# Editing a minibinder against an archaeal ArsR family regulator

Target sequence: MREYLLLIMSSITDDEVRWRILEILAEESRKKPSVWGVHRSTIQESLGIPEKNMDYNMVYLAQNGLVKLVQVQSSVWLWAKLTLLGMDVLENRSFYEERFPFVKAALLKERKNK

Starting minibinder: SAADRRLTPEEEKAFARVFETFLASSPATRRRMIRAARRLLASSPLSEETLRAIEAAVAAEGEEGEEGEEDEDAQIQRFAQLLYENVMQRRAQ

The target was an ArsR family transcriptional regulator from a Candidatus Bathyarchaeota archaeon, possibly a single domain of it. All structures and outcomes here came from computational prediction, and none was measured in a lab.

The 93-residue binder initially covered two neighboring patches. Its opening loop and helix 1 lay against a largely hydrophobic surface including target V35, W36, H39, V76, L78 and W79. Helix 4 followed the target strand from K68 to Q73, which offered valines, a positive charge and backbone hydrogen-bonding groups. Edits always refer to the binder, and each mutant was built on and compared with the reference, meaning the best design so far.

(1) A80L/Q81D scored below the reference, here the starting design. In helix 4, A80 had grazed target V70 and V72, while Q81 rested on V72. Leucine may have crowded the strand, or the shorter, charged aspartate may have covered the valine poorly. The mutant had no reliable pose in which to check either idea.

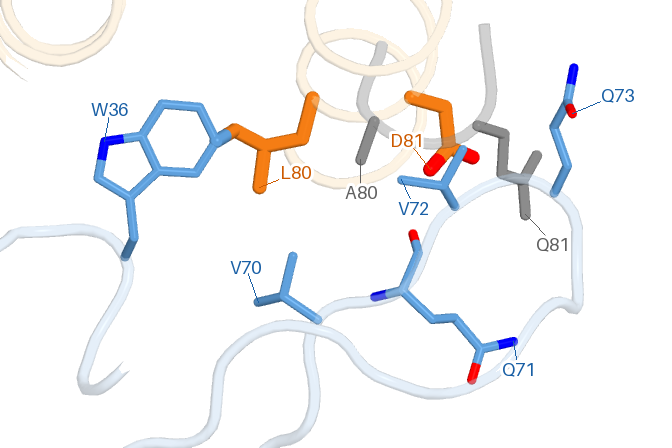
A80L/Q81D beside target V70, Q71 and V72, with old side chains gray, new ones orange and target residues blue. In every panel, a dashed line is a polar contact in that particular model; the text follows the consensus of the predictions, so the two can differ.

(2) E72A/Q77L was disfavored by the calculation. Binder E72 had only brushed target V35, but Q77, also in helix 4, had hydrogen-bonded to the backbone of target L69 and Q71. A leucine side chain cannot make such bonds, a plausible cost, although the mutant could not be placed with confidence.

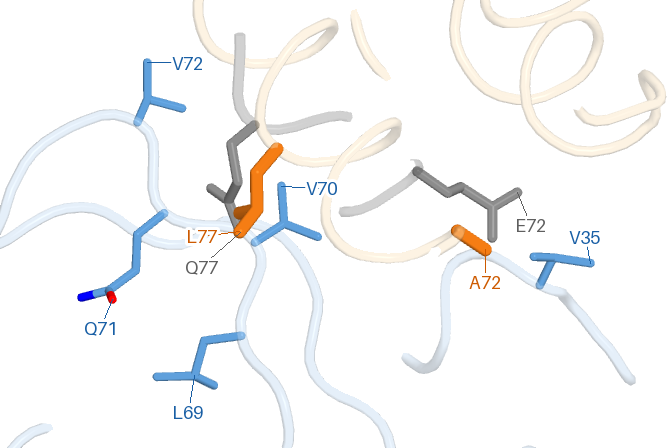
Q77L and E72A with target V35 and the L69 to V72 stretch.

(3) With L7W/E20F, the modelled interface deteriorated. Loop residue L7 had leaned on target L78, and helix 1 residue E20 on target W36. Aromatic rings can suit such partners, but these may have been too bulky. The new contacts remained uncertain.

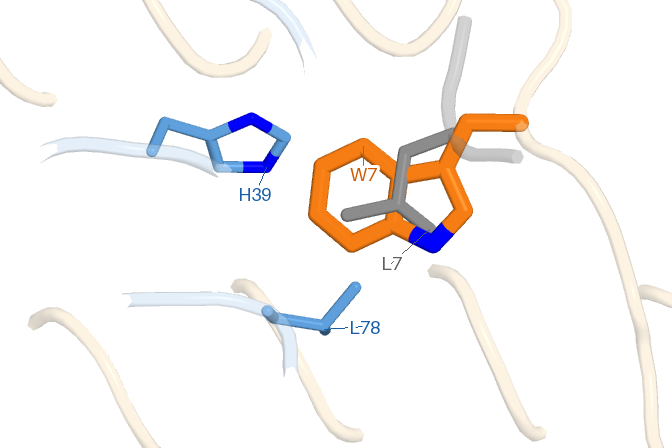
L7W near target H39 and L78.

(4) A2P/I76T was predicted to impair binding and gave no trustworthy pose. A2, in the opening loop, had hardly reached target E51, whereas I76 in helix 4 sat against target V70. Putting a hydroxyl beside that valine may have been unfavorable, though the proline could also have contributed.

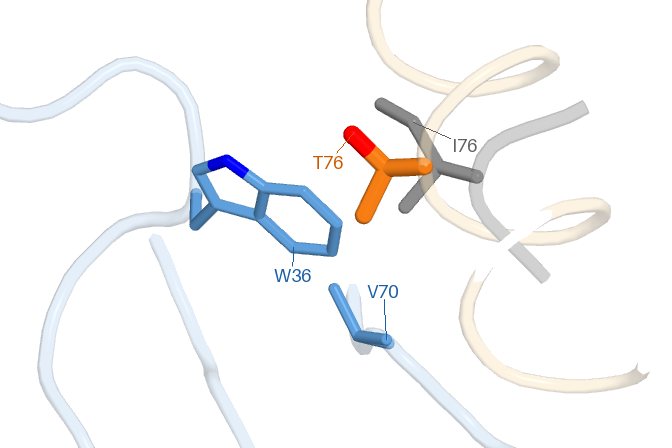
I76T with target W36 and V70.

(5) Predicted affinity fell with L7N/E20R. Asparagine replaced the loop's hydrophobic partner for target L78 with a polar amide, and arginine reversed the charge beside target W36. Poorer covering of L78 was a reasonable inference, but there was no dependable model of the complex to support it.

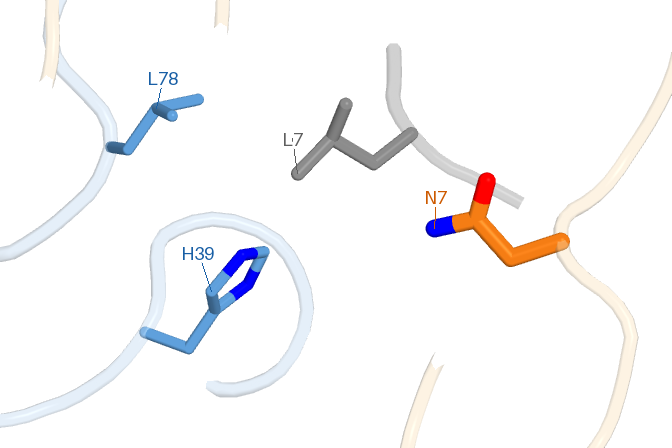
L7N laid onto the reference pose, near target H39 and L78.

(6) The calculation disfavored E12L/D73S. E12 in helix 1 had touched target H39 and hydrogen-bonded to S41, while D73 in helix 4 formed a salt bridge with target K68. Removing both carboxylates may have cost each helix a polar anchor, consistent with the mutant's uncertain placement.

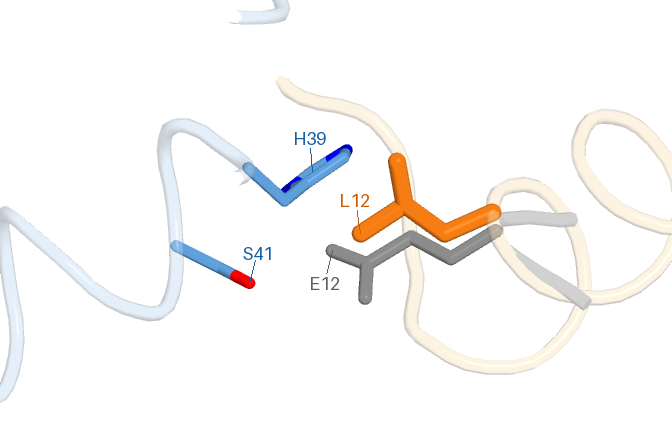
E12L overlaid on the reference pose, with target H39 and S41.

(7) E20P/L23M lowered predicted affinity. Both helix 1 positions had contacted target W36, and L23 also met target V35. Proline lacks the backbone NH that a helix uses for hydrogen bonding, so it may have distorted this segment. No clear pose emerged, and the methionine's share was unknown.

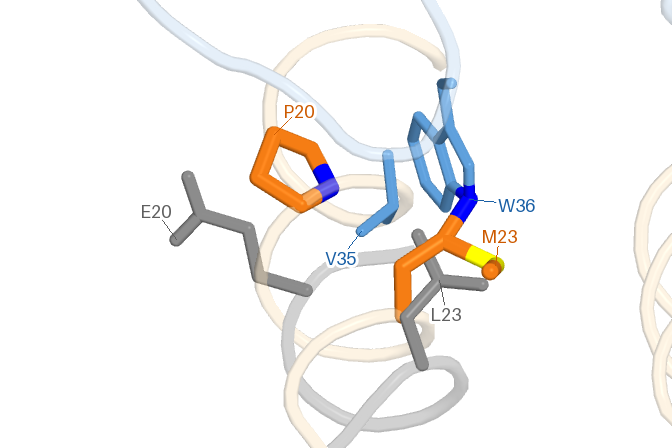
L23M and E20P beside target V35 and W36.

(8) E12K/E72A scored below the reference. Lysine put a positive charge where glutamate had engaged target H39 and S41, and alanine shortened a side chain that skimmed target V35. Losing a hydrogen-bond acceptor at binder position 12 may have mattered, but the new arrangement was too uncertain to read.

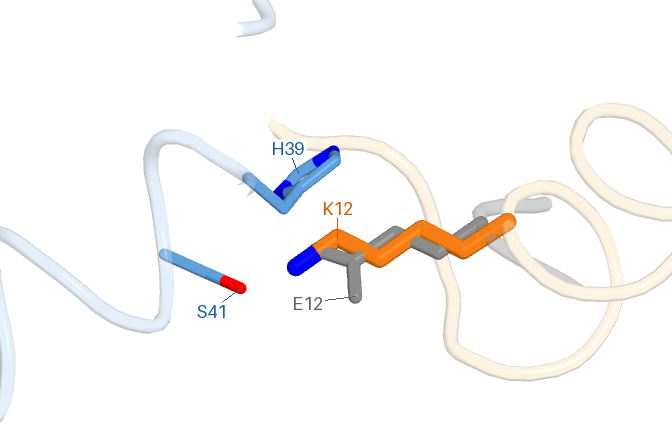
E12K superimposed on the reference pose, next to target H39 and S41.

(9) The modelled interface deteriorated with L23M/Y84F. Y84 in helix 4 had covered target V72, Q73 and V76, and phenylalanine removed only its hydroxyl. Methionine offered target V35 and W36 a more flexible partner than leucine. Even these mild edits left no convincing pose, and the old contacts did not explain why.

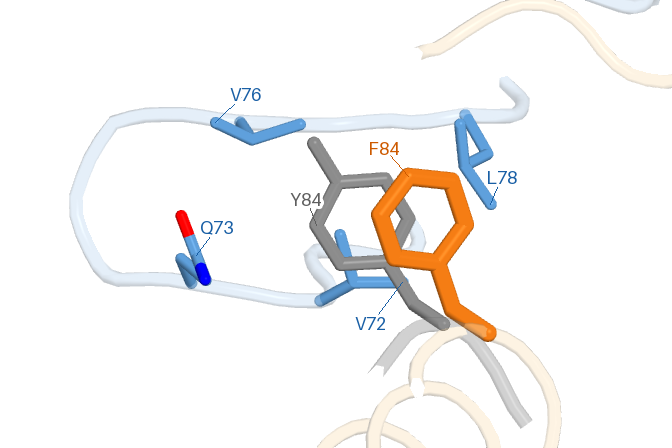
Y84F among target V72, Q73, V76 and L78.

(10) I76V/Y84I was predicted to weaken binding, so the starting design remained the reference. Valine trimmed the side chain facing target V70, and isoleucine removed the ring lying over target V72, Q73 and V76. A branched side chain may have covered that patch less well, though the mutant's contacts could not be assigned.

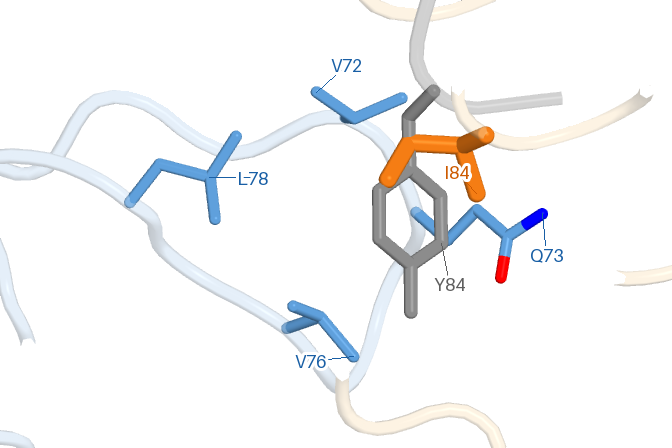
Y84I with target V72, Q73, V76 and L78.

(11) A16Y/E20L was disfavored by the calculation. In helix 1, A16 had lain just within reach of target W36, and E20 had rested against it. Tyrosine may have been too large, or the glutamate may have been useful. Without a settled pose, both remained guesses.

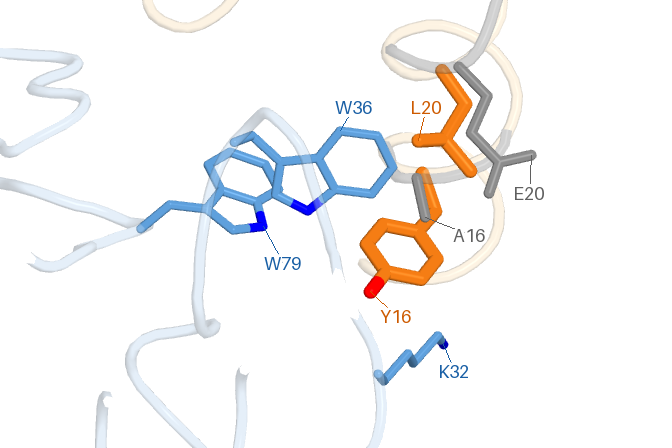
A16Y/E20L placed on the reference pose, near target K32, W36 and W79.

(12) A14L/I76V scored above the reference and replaced it. Position 14 in helix 1 had no persistent target contact before or after, but binder V76 now reached target W36 as well as V70. The pose shifted: binder L23 met target W79, binder E72 met target W36, and binder D73 hydrogen-bonded to that same W36. In exchange, binder R5 loosened from target V76, and binder Q77 lost its bond to target L69 and its packing against Q71. The smaller valine may have let the helices settle around the tryptophans, but it had also been present in mutant 10 and could not be credited alone.

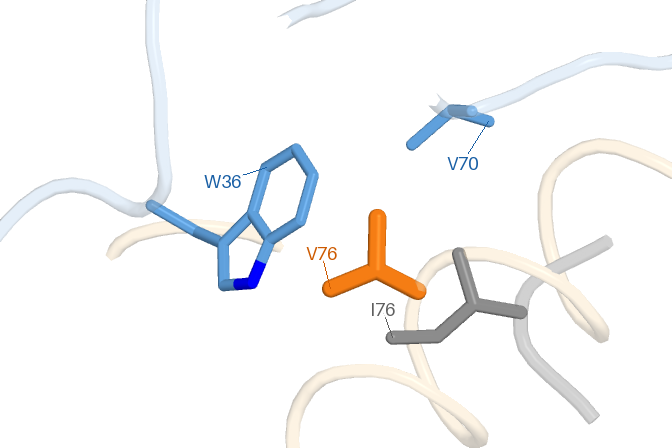
I76V beside target W36 and V70.

(13) With R5E/L23F, predicted affinity rose sharply, and both edits were carried forward. In the loop, R5 had been only skimming target Q73 and V76, whereas E5 hydrogen-bonded to target S75. F23 kept leucine's partners, target V35, W36 and W79, and its broad ring probably fitted the tryptophans more fully. The new bond, the ring or both could have produced the gain.

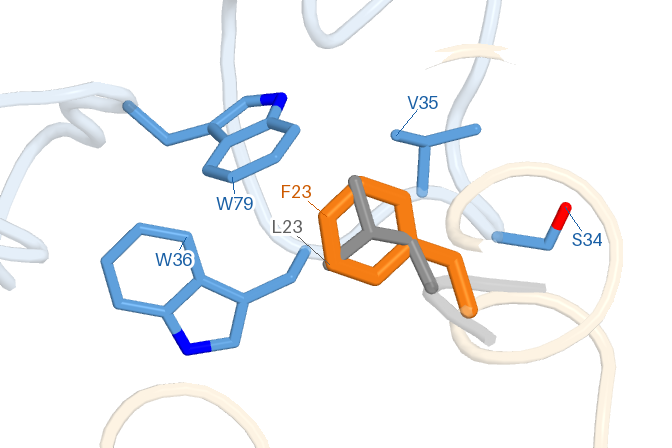
L23F with target S34, V35, W36 and W79.

(14) F15M/V76F scored far below the reference. M15 in helix 1 still touched target L78 and W79, but without an aromatic face. Binder F76 kept target W36 and lost V70. Thinner packing at position 15 or excess bulk at 76 could each have been responsible.

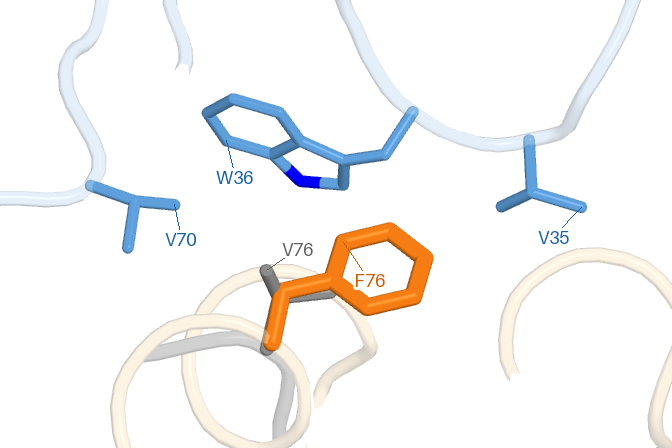
Binder V76F near target V35, W36 and V70.

(15) A16V/F19M was predicted to improve binding and became the reference. A16 had no lasting contact in the preceding reference, while V16 reached target H39 and W79. M19, a turn along helix 1, retained phenylalanine's contact with target W79. Valine plausibly filled a small gap, with flexible methionine adapting beside it. The gain came even though binder V76 lost its contact with target V70.

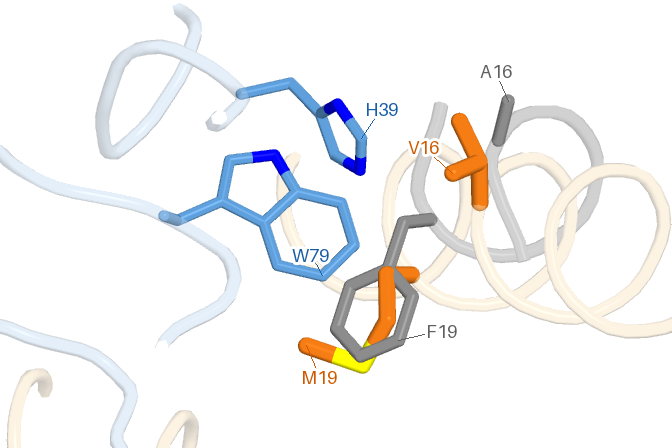
A16V/F19M against target H39 and W79.

(16) T21I/L51I left predicted affinity essentially unchanged and was not kept. Neither position 21 in helix 1 nor position 51 in helix 3 engaged the target consistently, before or after, which probably explained the indifference.

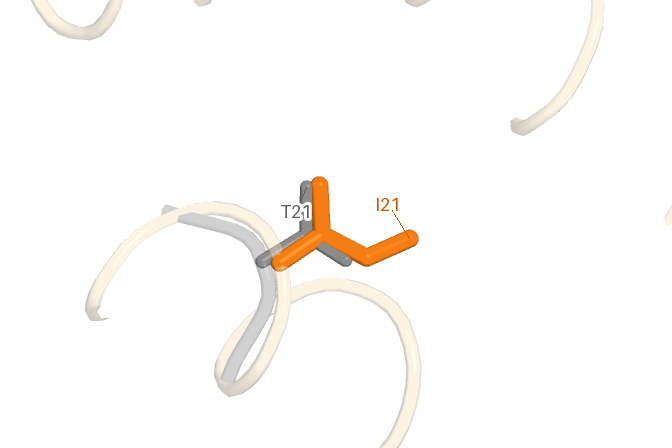
T21I, with no target residue close enough to be drawn.

(17) R6A/D73E was strongly disfavored by the calculation. Loop residue R6 had formed a salt bridge with target E51, despite lying near the like-charged target R40, and alanine made no stable contact. Binder D73 had hydrogen-bonded to target W36, rested against W36 and K68, and paired with target K81. The longer glutamate paired with target K68 instead and let go of W36 and K81. Binder V76 regained target V70, but this apparently did not offset the disruption at the two polar sites.

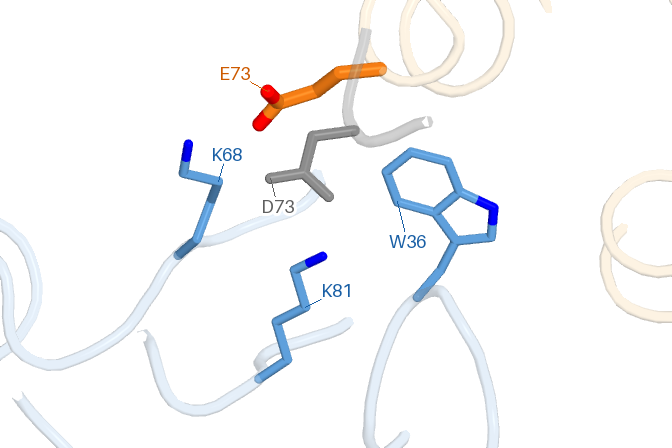
D73E with target W36, K68 and K81.

The best design overall was mutant 15, which carried R5E/A14L/A16V/F19M/L23F/I76V. It scored far above the start, and its interface was predicted with confidence.

Final sequence: SAADERLTPEEEKLFVRVMETFFASSPATRRRMIRAARRLLASSPLSEETLRAIEAAVAAEGEEGEEGEEDEDAQVQRFAQLLYENVMQRRAQ

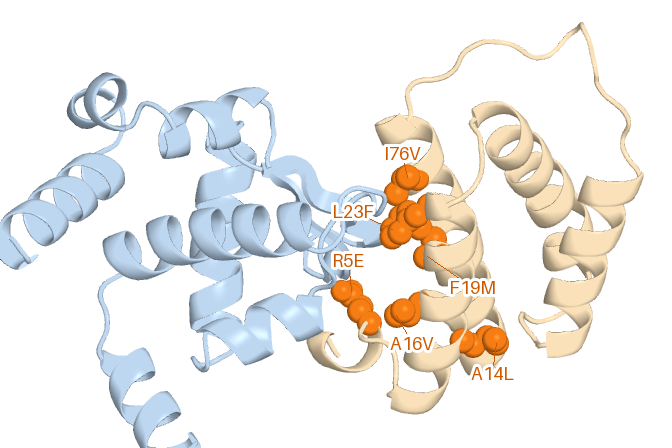
The final complex, with the target pale blue, the binder pale orange and side chains that differ from the start as orange spheres.

Against this target, the predictions favored closely fitted hydrophobic cover for target W36, L78 and W79. On the binder, that meant leucine at 7, aromatic rings at 15 and 23, small branched valines at 16 and 76, and methionine at 19. Binder Y84 extended the cover to target V72 and Q73.

Around that core, the predictions favored polar side chains of suitable reach. Binder E5 bonded to target S75, binder R6 paired with target E51, and binder E12 bonded to target H39. The short binder D73 linked target W36 and K81, while binder Q77 and Q81 held the backbone of target Q71 and V72.

Because edits came in pairs, the warnings about single positions are tentative. The calculation disfavored mutants that put large rings at binder 7, 16 or 76, removed the rings at 15 or 84, placed proline within helix 1, or replaced the polar side chains at 6, 12, 20, 73, 77 or 81.